Reading a nanobody's interface on a LytTR family DNA-binding domain, one change at a time

The target is a LytTR family transcriptional regulator DNA-binding domain-containing protein from Limosilactobacillus.

Target sequence: MNVNFSNILYISTTKFPHKLKIVTSNGQGEFSGDIKTIEQNYPLFFKASQSSLINLQNVETINTKKRLIKFSNNDYLKYSRSRSKELNNLYKSSQ

Starting binder, a nanobody numbered sequentially from its first residue: EVQLLESGGGLVQPGGSLRLSCAASGRTSGIFIMAWFRQAPGKERELVSEISDDGDTNYADSVKGRFTISRDNSKNTLYLQMNSLKPEDTAVYYCNALDLSDDKLSPYWGQGTLVTVSS

Here is the predicted structure of the unmutated complex.
Amino acid sequence: MNVNFSNILYISTTKFPHKLKIVTSNGQGEFSGDIKTIEQNYPLFFKASQSSLINLQNVETINTKKRLIKFSNNDYLKYSRSRSKELNNLYKSSQ
Amino acid sequence: EVQLLESGGGLVQPGGSLRLSCAASGRTSGIFIMAWFRQAPGKERELVSEISDDGDTNYADSVKGRFTISRDNSKNTLYLQMNSLKPEDTAVYYCNALDLSDDKLSPYWGQGTLVTVSS
Repeated sequence: MNVNFSNILYISTTKFPHKLKIVTSNGQGEFSGDIKTIEQNYPLFFKASQSSLINLQNVETINTKKRLIKFSNNDYLKYSRSRSKELNNLYKSSQ
Repeated sequence: EVQLLESGGGLVQPGGSLRLSCAASGRTSGIFIMAWFRQAPGKERELVSEISDDGDTNYADSVKGRFTISRDNSKNTLYLQMNSLKPEDTAVYYCNALDLSDDKLSPYWGQGTLVTVSS
């Protein structure tokens, strides 16, 4: 069974220290890690906030007034104000 | 349970070229990102380039236009074509694979291959 990057929607923090959640089109899992470390090592992920990394390929819509990202599975993530310019530029380029 | 083996390192003059290879073996079906990192003496390990299983790439600014990452999915092999090499490219180069199996995200590392750029 092959795992594709395109199936990954986002990685986010959980309520437990150093425990992250990964969400795919087929389900979700938990693993040990830190958002900062994954961002530093794998910049194909876009950091949407201090608590989340996203796969821009799987962004369905962006609501700029509420700073919400909608994914294909109908999940939402809020992105930080400091990430707005870069996110909007990259999203517009991919349209 | 992924094993990575780098090859292709060596001594080369400034301006020269090398091609690094990394063969992946074991349970490779969950690998969705592969990458090259490098570590120069006395420095932290840094990302050189990465590639996803669908072909999306990133490069460190210091290597853009000179290095090209690619992969051959039929052989589970990662490549790094390094052109216009400079003394500051001297480092141990490490292959890395990011695997998602059983909903667990796991990085794997190779042993490294030395690249020396010197006259």

Every structure and every outcome below is a computational prediction; none of it has been measured in an assay.

The first variant is S29K. S29 sits in the binder's CDR1, where the parent's small serine only grazes the target's M1, N2 and V3. The change puts a long, positively charged side chain there. Where does the S29K variant land relative to the parent?

Prediction: below it, so the parent stays. The model gives no reliable placement for K29, so its contacts cannot be read. One possible reason is that a long, charged side chain is awkward to place beside M1 and V3, which are both apolar.

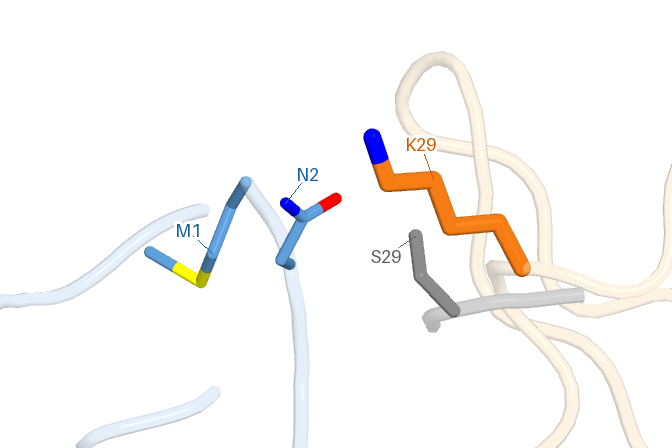
S29K, with the old side chain in gray, the new one in orange and the target's M1 and N2 in blue. The close-ups each come from a single predicted structure, whose polar contacts are dashed; only those that persist from model to model count as bonds in the text.

The next variant is D56T, in CDR2. In the parent, D56 hydrogen-bonds to the target's Q57. Threonine is uncharged, though it can still form hydrogen bonds. After D56T, does the binder bind the target more or less avidly?

Prediction: much less avidly, it seems, and the parent is kept. The new side chain has no trustworthy position in the model. The contacts do not explain so large a drop, since threonine could in principle also bond to Q57.

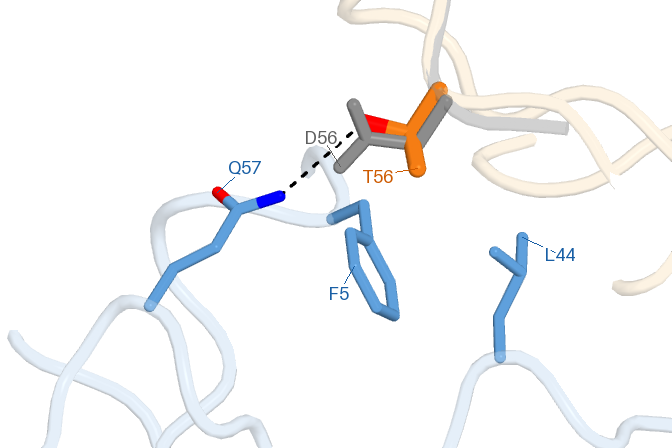
D56T beside the target's F5, L44 and Q57.

Now two neighbors in CDR1 change together: F32I and I33R. The parent's F32 packs against the target's V3, N4, F5, I8 and F45, while I33 packs against F5, Y42 and L44. Does this pair of changes tend to improve or spoil binding to the target?

Prediction: it tends to spoil it, and badly. The parent is unchanged. Neither new side chain is placed with any certainty. A likely reason is that arginine brings a charge to a largely apolar site, but the changes came together, so the blame cannot be divided between them.

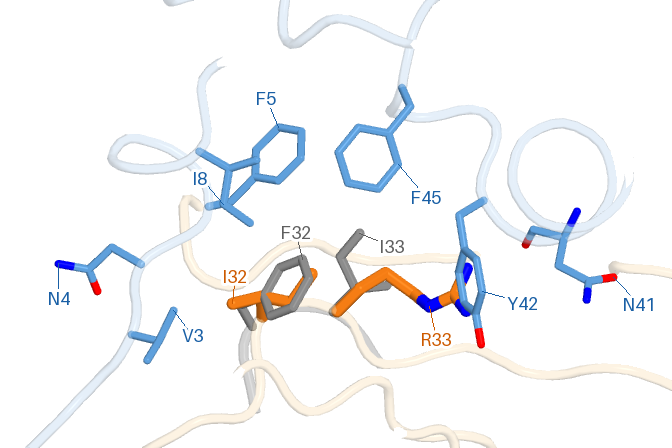
F32I and I33R, laid onto the parent's pose, with the target's V3, N4, F5, I8, N41, Y42 and F45.

F32Y returns to the first of those positions alone. F32 still packs against the target's V3, N4, F5, I8 and F45. Tyrosine keeps the aromatic ring and adds one hydroxyl group. Where does this variant land?

Prediction: far below the parent, which carries on. The model offers no dependable view of Y32. Since the ring is retained, the added polar hydroxyl is the natural suspect: it may sit poorly among mostly apolar neighbors.

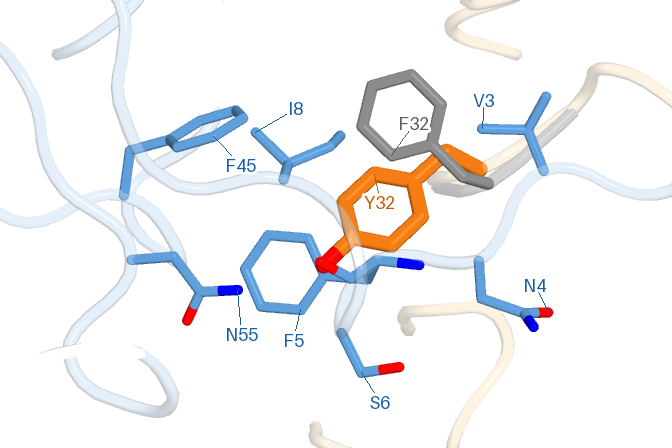
F32Y, laid onto the parent's pose, near the target's V3, N4, F5, S6, I8, F45 and N55.

The variant D53W is in CDR2. The parent's D53 packs against the target's N4, and its side chain hydrogen-bonds to the backbone of the target's F5. Tryptophan is far larger and carries no charge. Does the binder now hold the target more or less avidly?

Prediction: far less avidly, so the parent remains. The model is unsure where W53 goes. Tryptophan lacks the carboxylate that makes the parent's hydrogen bond, and it needs much more room; either could contribute.

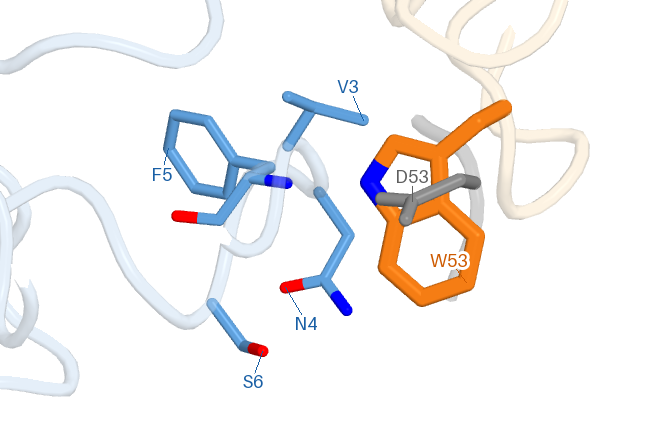
D53W, with the target's V3, N4, F5 and S6.

L105F moves to CDR3, where the parent's L105 packs against the target's F31. The change swaps a branched aliphatic side chain for a bulkier aromatic one, which might stack on F31 or might crowd it. Does it tend to improve or spoil binding?

Prediction: it tends to spoil it, by a wide margin, and the parent holds its place. No firm position emerges for F105. The larger ring may simply not fit in the space that leucine fills.

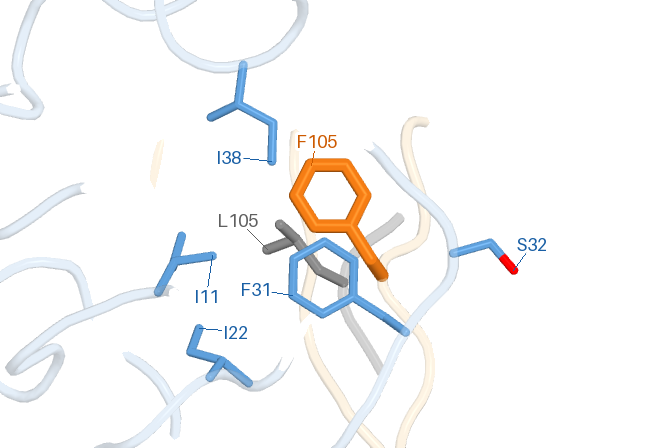
L105F, with the target's I11, I22, F31, S32 and I38.

Two adjacent CDR2 residues change next: T57K and N58E. In the parent, T57 lightly touches the target's L44, and N58 lightly touches P43 and L44. Both changes introduce charge, one positive and one negative. Where does the double variant land?

Prediction: below the parent, which is retained. This time the contacts are readable. K57 still only grazes L44, while E58 now packs against P43 and L44. More contact does not bring a better result here. Perhaps placing charge beside apolar P43 and L44 is costly, but the two changes cannot be separated.

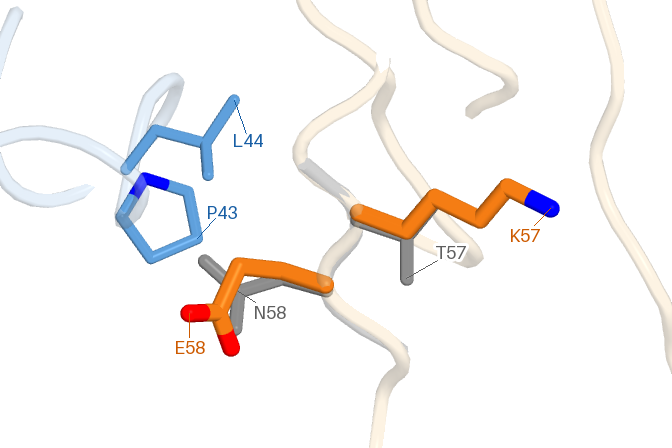
T57K and N58E, close to the target's P43 and L44.

The next variant combines F32W in CDR1 with N58Y in CDR2. The parent's F32 packs against the target's V3, N4, F5, I8 and F45; N58 makes only light contact with P43 and L44. Both changes add aromatic bulk. Does the binder grip the target more or less avidly?

Prediction: much less avidly, and the parent stands. Neither new residue has a settled position. Tryptophan may be too large for the site that holds F32, though N58Y came with it and may share the responsibility.

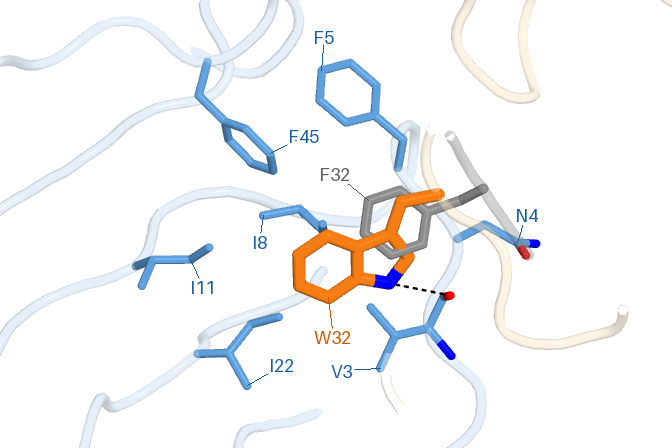
F32W, surrounded by the target's V3, N4, F5, I8, I11, I22 and F45.

Now L98S and L100Y, both in CDR3. The parent's L98 packs against the target's Y42, and L100 packs against V3 and I22. One leucine becomes small and polar, the other large and aromatic. Is the likely effect to improve binding or to spoil it?

Prediction: to spoil it, heavily. The parent is not replaced. The model leaves both side chains without a credible placement. Serine gives up apolar surface and tyrosine demands extra space, so either change could hurt; the pair does not say which one does.

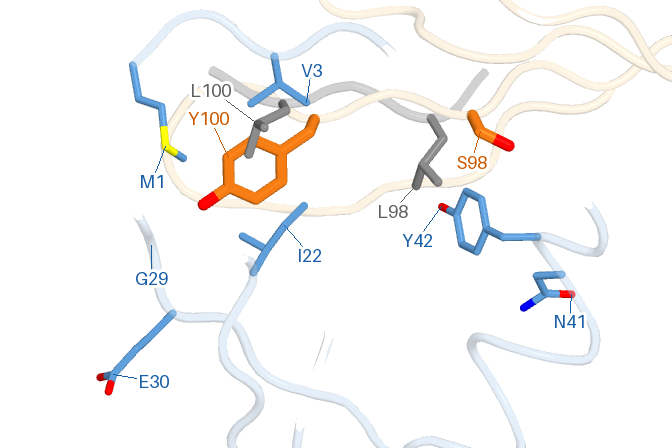
L98S and L100Y, with the target's M1, V3, I22, G29, E30, N41 and Y42.

I33T tests a CDR1 position by itself. The parent's I33 packs against the target's F5, Y42 and L44. Threonine has a similar branched shape but is smaller and carries a hydroxyl. Where does the I33T variant land relative to the parent?

Prediction: far below it, so the parent goes forward again. T33 cannot be located with assurance. With the branching preserved, the likely cost is the exchange of apolar surface for a polar group beside F5 and L44.

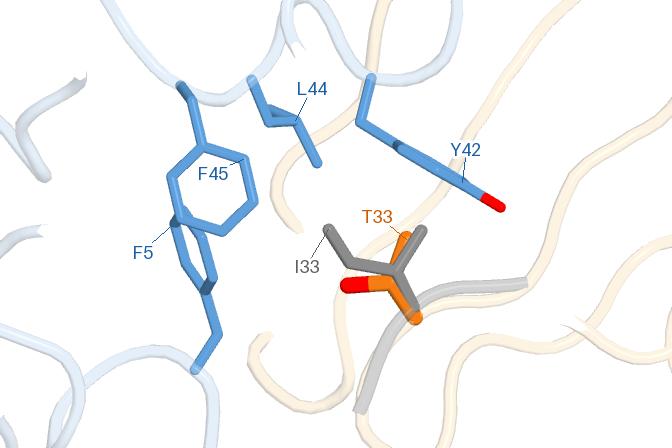
I33T, laid onto the parent's pose, with the target's F5, Y42, L44 and F45.

G30E and P107W come together, the first in CDR1 and the second in CDR3. Both parent residues sit at the margin: G30 just reaches the target's V3, and P107 just reaches Y42. The replacements are much larger, and E30 is also charged. Does the binder bind more or less avidly?

Prediction: far less avidly, with the parent left in place. Neither replacement is modelled convincingly. Bulk may be unwelcome at one or both of these positions, but the pair does not show which change matters.

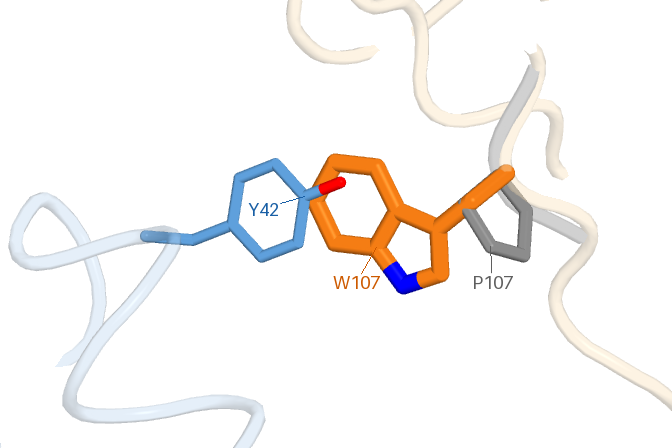
P107W, laid onto the parent's pose, near the target's Y42.

E50I is a change in CDR2. The parent's E50 packs against the target's Y42, P43 and L44, and its side chain hydrogen-bonds to the backbone of L44. Isoleucine can pack but cannot make that bond. Does the change tend to improve or spoil binding?

Prediction: it seems to do neither, and the parent is kept. I50 still packs against Y42, P43 and L44. Elsewhere, the binder's I33 gains F45, while F32 loses F45, N96 loses its packing on Y42 and D103 loses G29. Apolar packing by isoleucine may make up for the missing hydrogen bond.

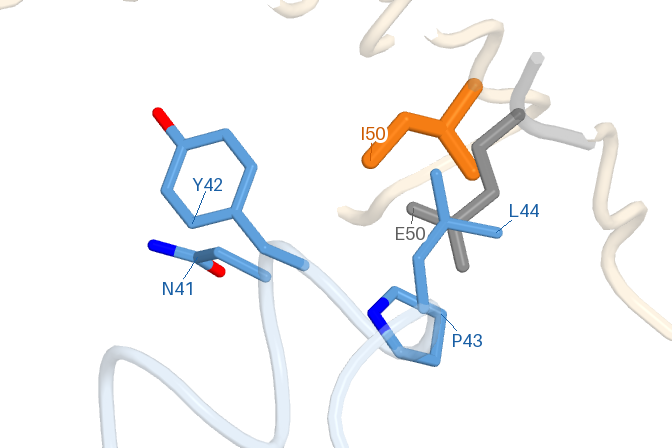
E50I, beside the target's N41, Y42, P43 and L44.

S29Y revisits the CDR1 position where the parent's serine grazes the target's M1, N2 and V3. Here the newcomer is large and aromatic, but uncharged. Where does this variant land?

Prediction: below the parent, which is unchanged. The binder adopts a different pose, and Y29 keeps no lasting contact with the target. Bulk may be the difficulty at this position, since the residue brings no charge.

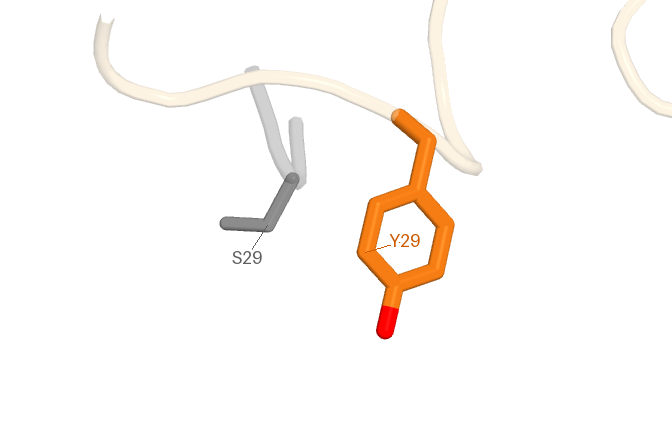
S29Y, with the old binder laid onto the new pose; no target residue is close enough to be drawn.

L100A trims a CDR3 side chain. The parent's L100 packs against the target's V3 and I22. Alanine is still apolar but offers much less surface. After this change, does the binder bind more or less avidly?

Prediction: more avidly, it seems, and L100A becomes part of the new parent. A100 packs against V3 and F31. Around it, the binder's I33 gains F45, D53 gains a hydrogen bond to N4 and D54 packs on S6, while D103 loses G29 and L105 loses F31. A smaller side chain may relieve crowding and let its neighbors settle differently.

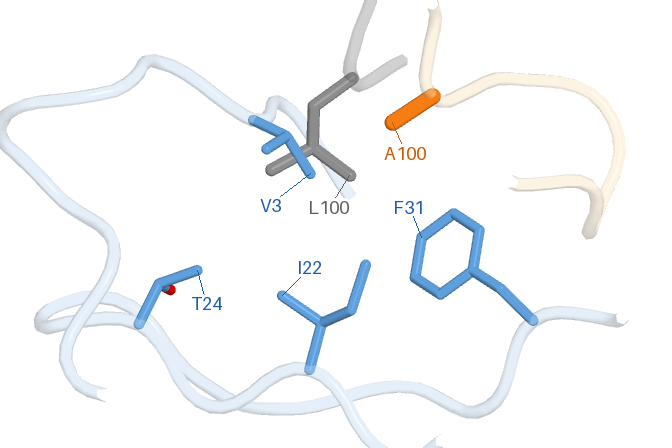
L100A, with the target's V3, I22, T24 and F31.

With that parent, F32V and L98I are tried together. F32 in CDR1 now packs against the target's V3, F5, I8 and F45; L98 in CDR3 packs against I38 and Y42. Both replacements remain apolar but have a different shape. Do they tend to improve or spoil binding?

Prediction: they tend to spoil it, severely, so the parent with A100 continues. The model commits to no position for either residue. Valine is much smaller than phenylalanine and may fill the F32 site poorly, but the effect of L98I cannot be separated from it.

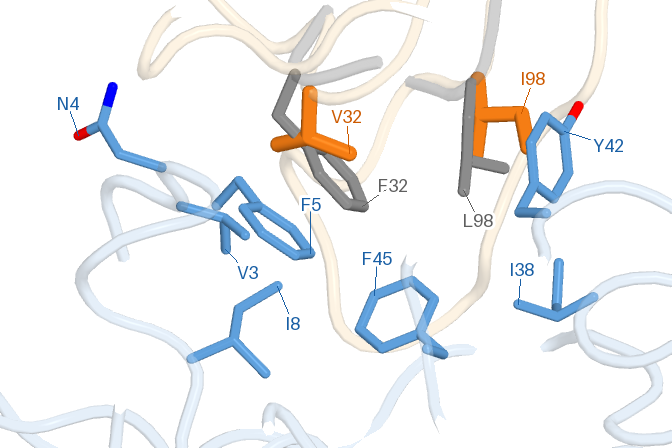
F32V and L98I, laid onto the parent's pose, with the target's V3, N4, F5, I8, I38, Y42 and F45.

E50V returns to CDR2. The parent's E50 still packs against the target's Y42, P43 and L44, with its side chain hydrogen-bonded to the backbone of L44. Valine is apolar, branched and one carbon shorter than isoleucine. Where does the E50V variant land?

Prediction: far above the parent, and V50 is carried forward beside A100. V50 keeps the packing on Y42, P43 and L44. The binder's N58 gains a hydrogen bond to the backbone of P43, and L105 packs on F31 again, although F32 loses F5 and F45 and I33 loses F5. An apolar side chain plausibly suits P43 and L44. The contacts do not settle why valine does so much more than isoleucine did, and the two were tried in different parents.

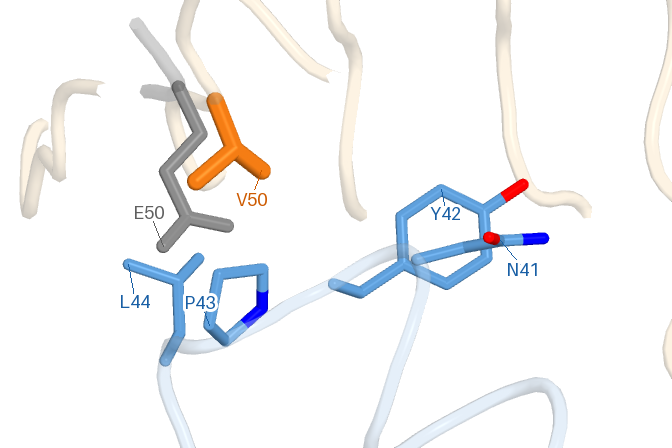
E50V, with the target's N41, Y42, P43 and L44.

D56Y takes up another CDR2 position again. D56 now packs against the target's F5 and hydrogen-bonds to Q57. Tyrosine is larger and aromatic, and its hydroxyl can also form hydrogen bonds. Does the binder hold on more or less avidly?

Prediction: apparently neither; binding looks unchanged, and the parent stays. Y56 packs against both F5 and Q57 and keeps a hydrogen bond to Q57. Keeping the old interactions may be why the result barely moves.

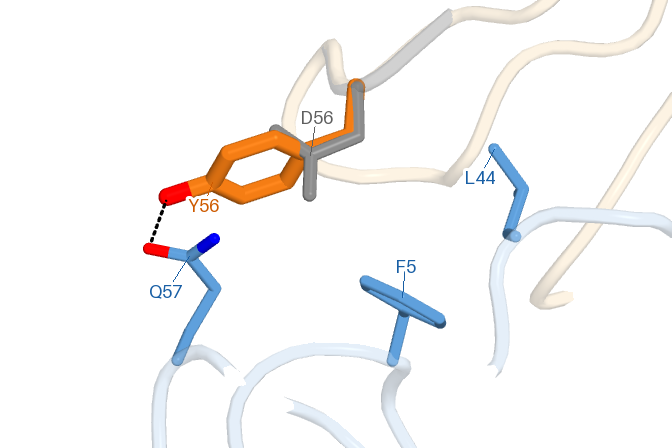
D56Y, with the target's F5, L44 and Q57.

The next variant joins D56I in CDR2 with L105V in CDR3. D56 packs on the target's F5 and hydrogen-bonds to Q57. L105 packs on I22, F31 and I38, and its backbone hydrogen-bonds to the backbone of S32. Does this pair tend to improve or spoil binding?

Prediction: it tends to improve it, and both changes join the parent. I56 keeps F5 but gives up the bond to Q57. V105 packs on I22 and F31, and its backbone now pairs with that of E30. Nearby, the binder's L47 gains N41, D54 exchanges S6 for F5 and N58 packs on P43, while V50 loses Y42 and D103 loses its backbone bond to S32. Apolar side chains suit F5, I22 and F31, but the pair does not show how much each change contributes.

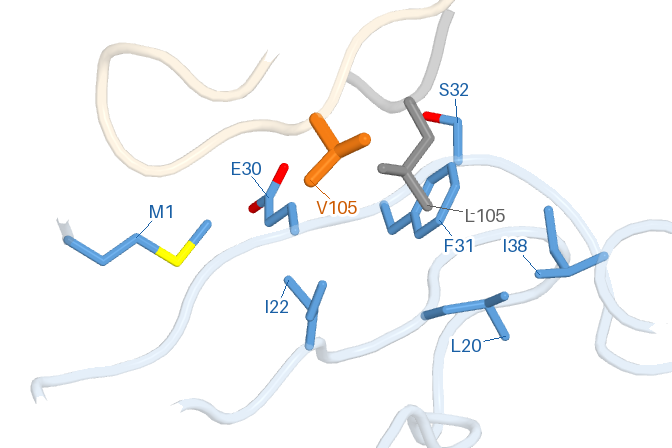
L105V, with the target's M1, L20, I22, E30, F31, S32 and I38.

The overall best is therefore the starting binder with E50V, D56I, L100A and L105V, predicted to be far better than the start.

Best binder sequence: EVQLLESGGGLVQPGGSLRLSCAASGRTSGIFIMAWFRQAPGKERELVSVISDDGITNYADSVKGRFTISRDNSKNTLYLQMNSLKPEDTAVYYCNALDASDDKVSPYWGQGTLVTVSS

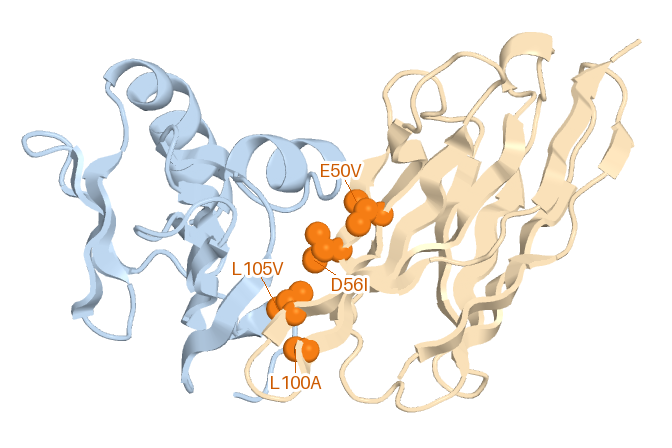
The whole complex, with the target in pale blue, the binder in pale orange and the side chains that differ from the start as orange spheres.

What does this target want from a binder? The predictions favor an apolar core in CDR1. F32 rests on the target's V3, N4 and I8, and every replacement tried there fares far worse, though only tyrosine was tested alone. I33 rests on Y42, L44 and F45; threonine alone fares far worse, so an apolar side chain looks important.

In CDR2, the predictions favor a compact apolar residue at position 50, against P43 and L44. They favor keeping D53, whose side chain bonds to the backbone of F5. Position 56 is less clear: threonine does badly, tyrosine holds level, and isoleucine appears in a successful pair, so the bond to Q57 does not seem essential. N58 is best left alone, as it bonds to the backbone of P43 and both pairs that altered it do worse.

In CDR3, small looks better than large at position 100, beside V3. Position 105, against I22 and F31, tolerates valine in a successful pair but not phenylalanine. L98 packs on F31 and Y42, and both pairs that replace it do far worse, without proving that it is the cause. N96 bonds to Y42 and D103 to the backbones of M1 and E30; neither was varied, so their importance is only suggested by their contacts.

What the predictions advise against is a polar or charged side chain in place of F32 or I33, added bulk at positions 53, 100 and 105, and a large residue at position 29, where both lysine and tyrosine do worse than serine. They also suggest that counting contacts is not enough: E58 gains packing in a variant that loses ground, while trimming L100 to alanine helps.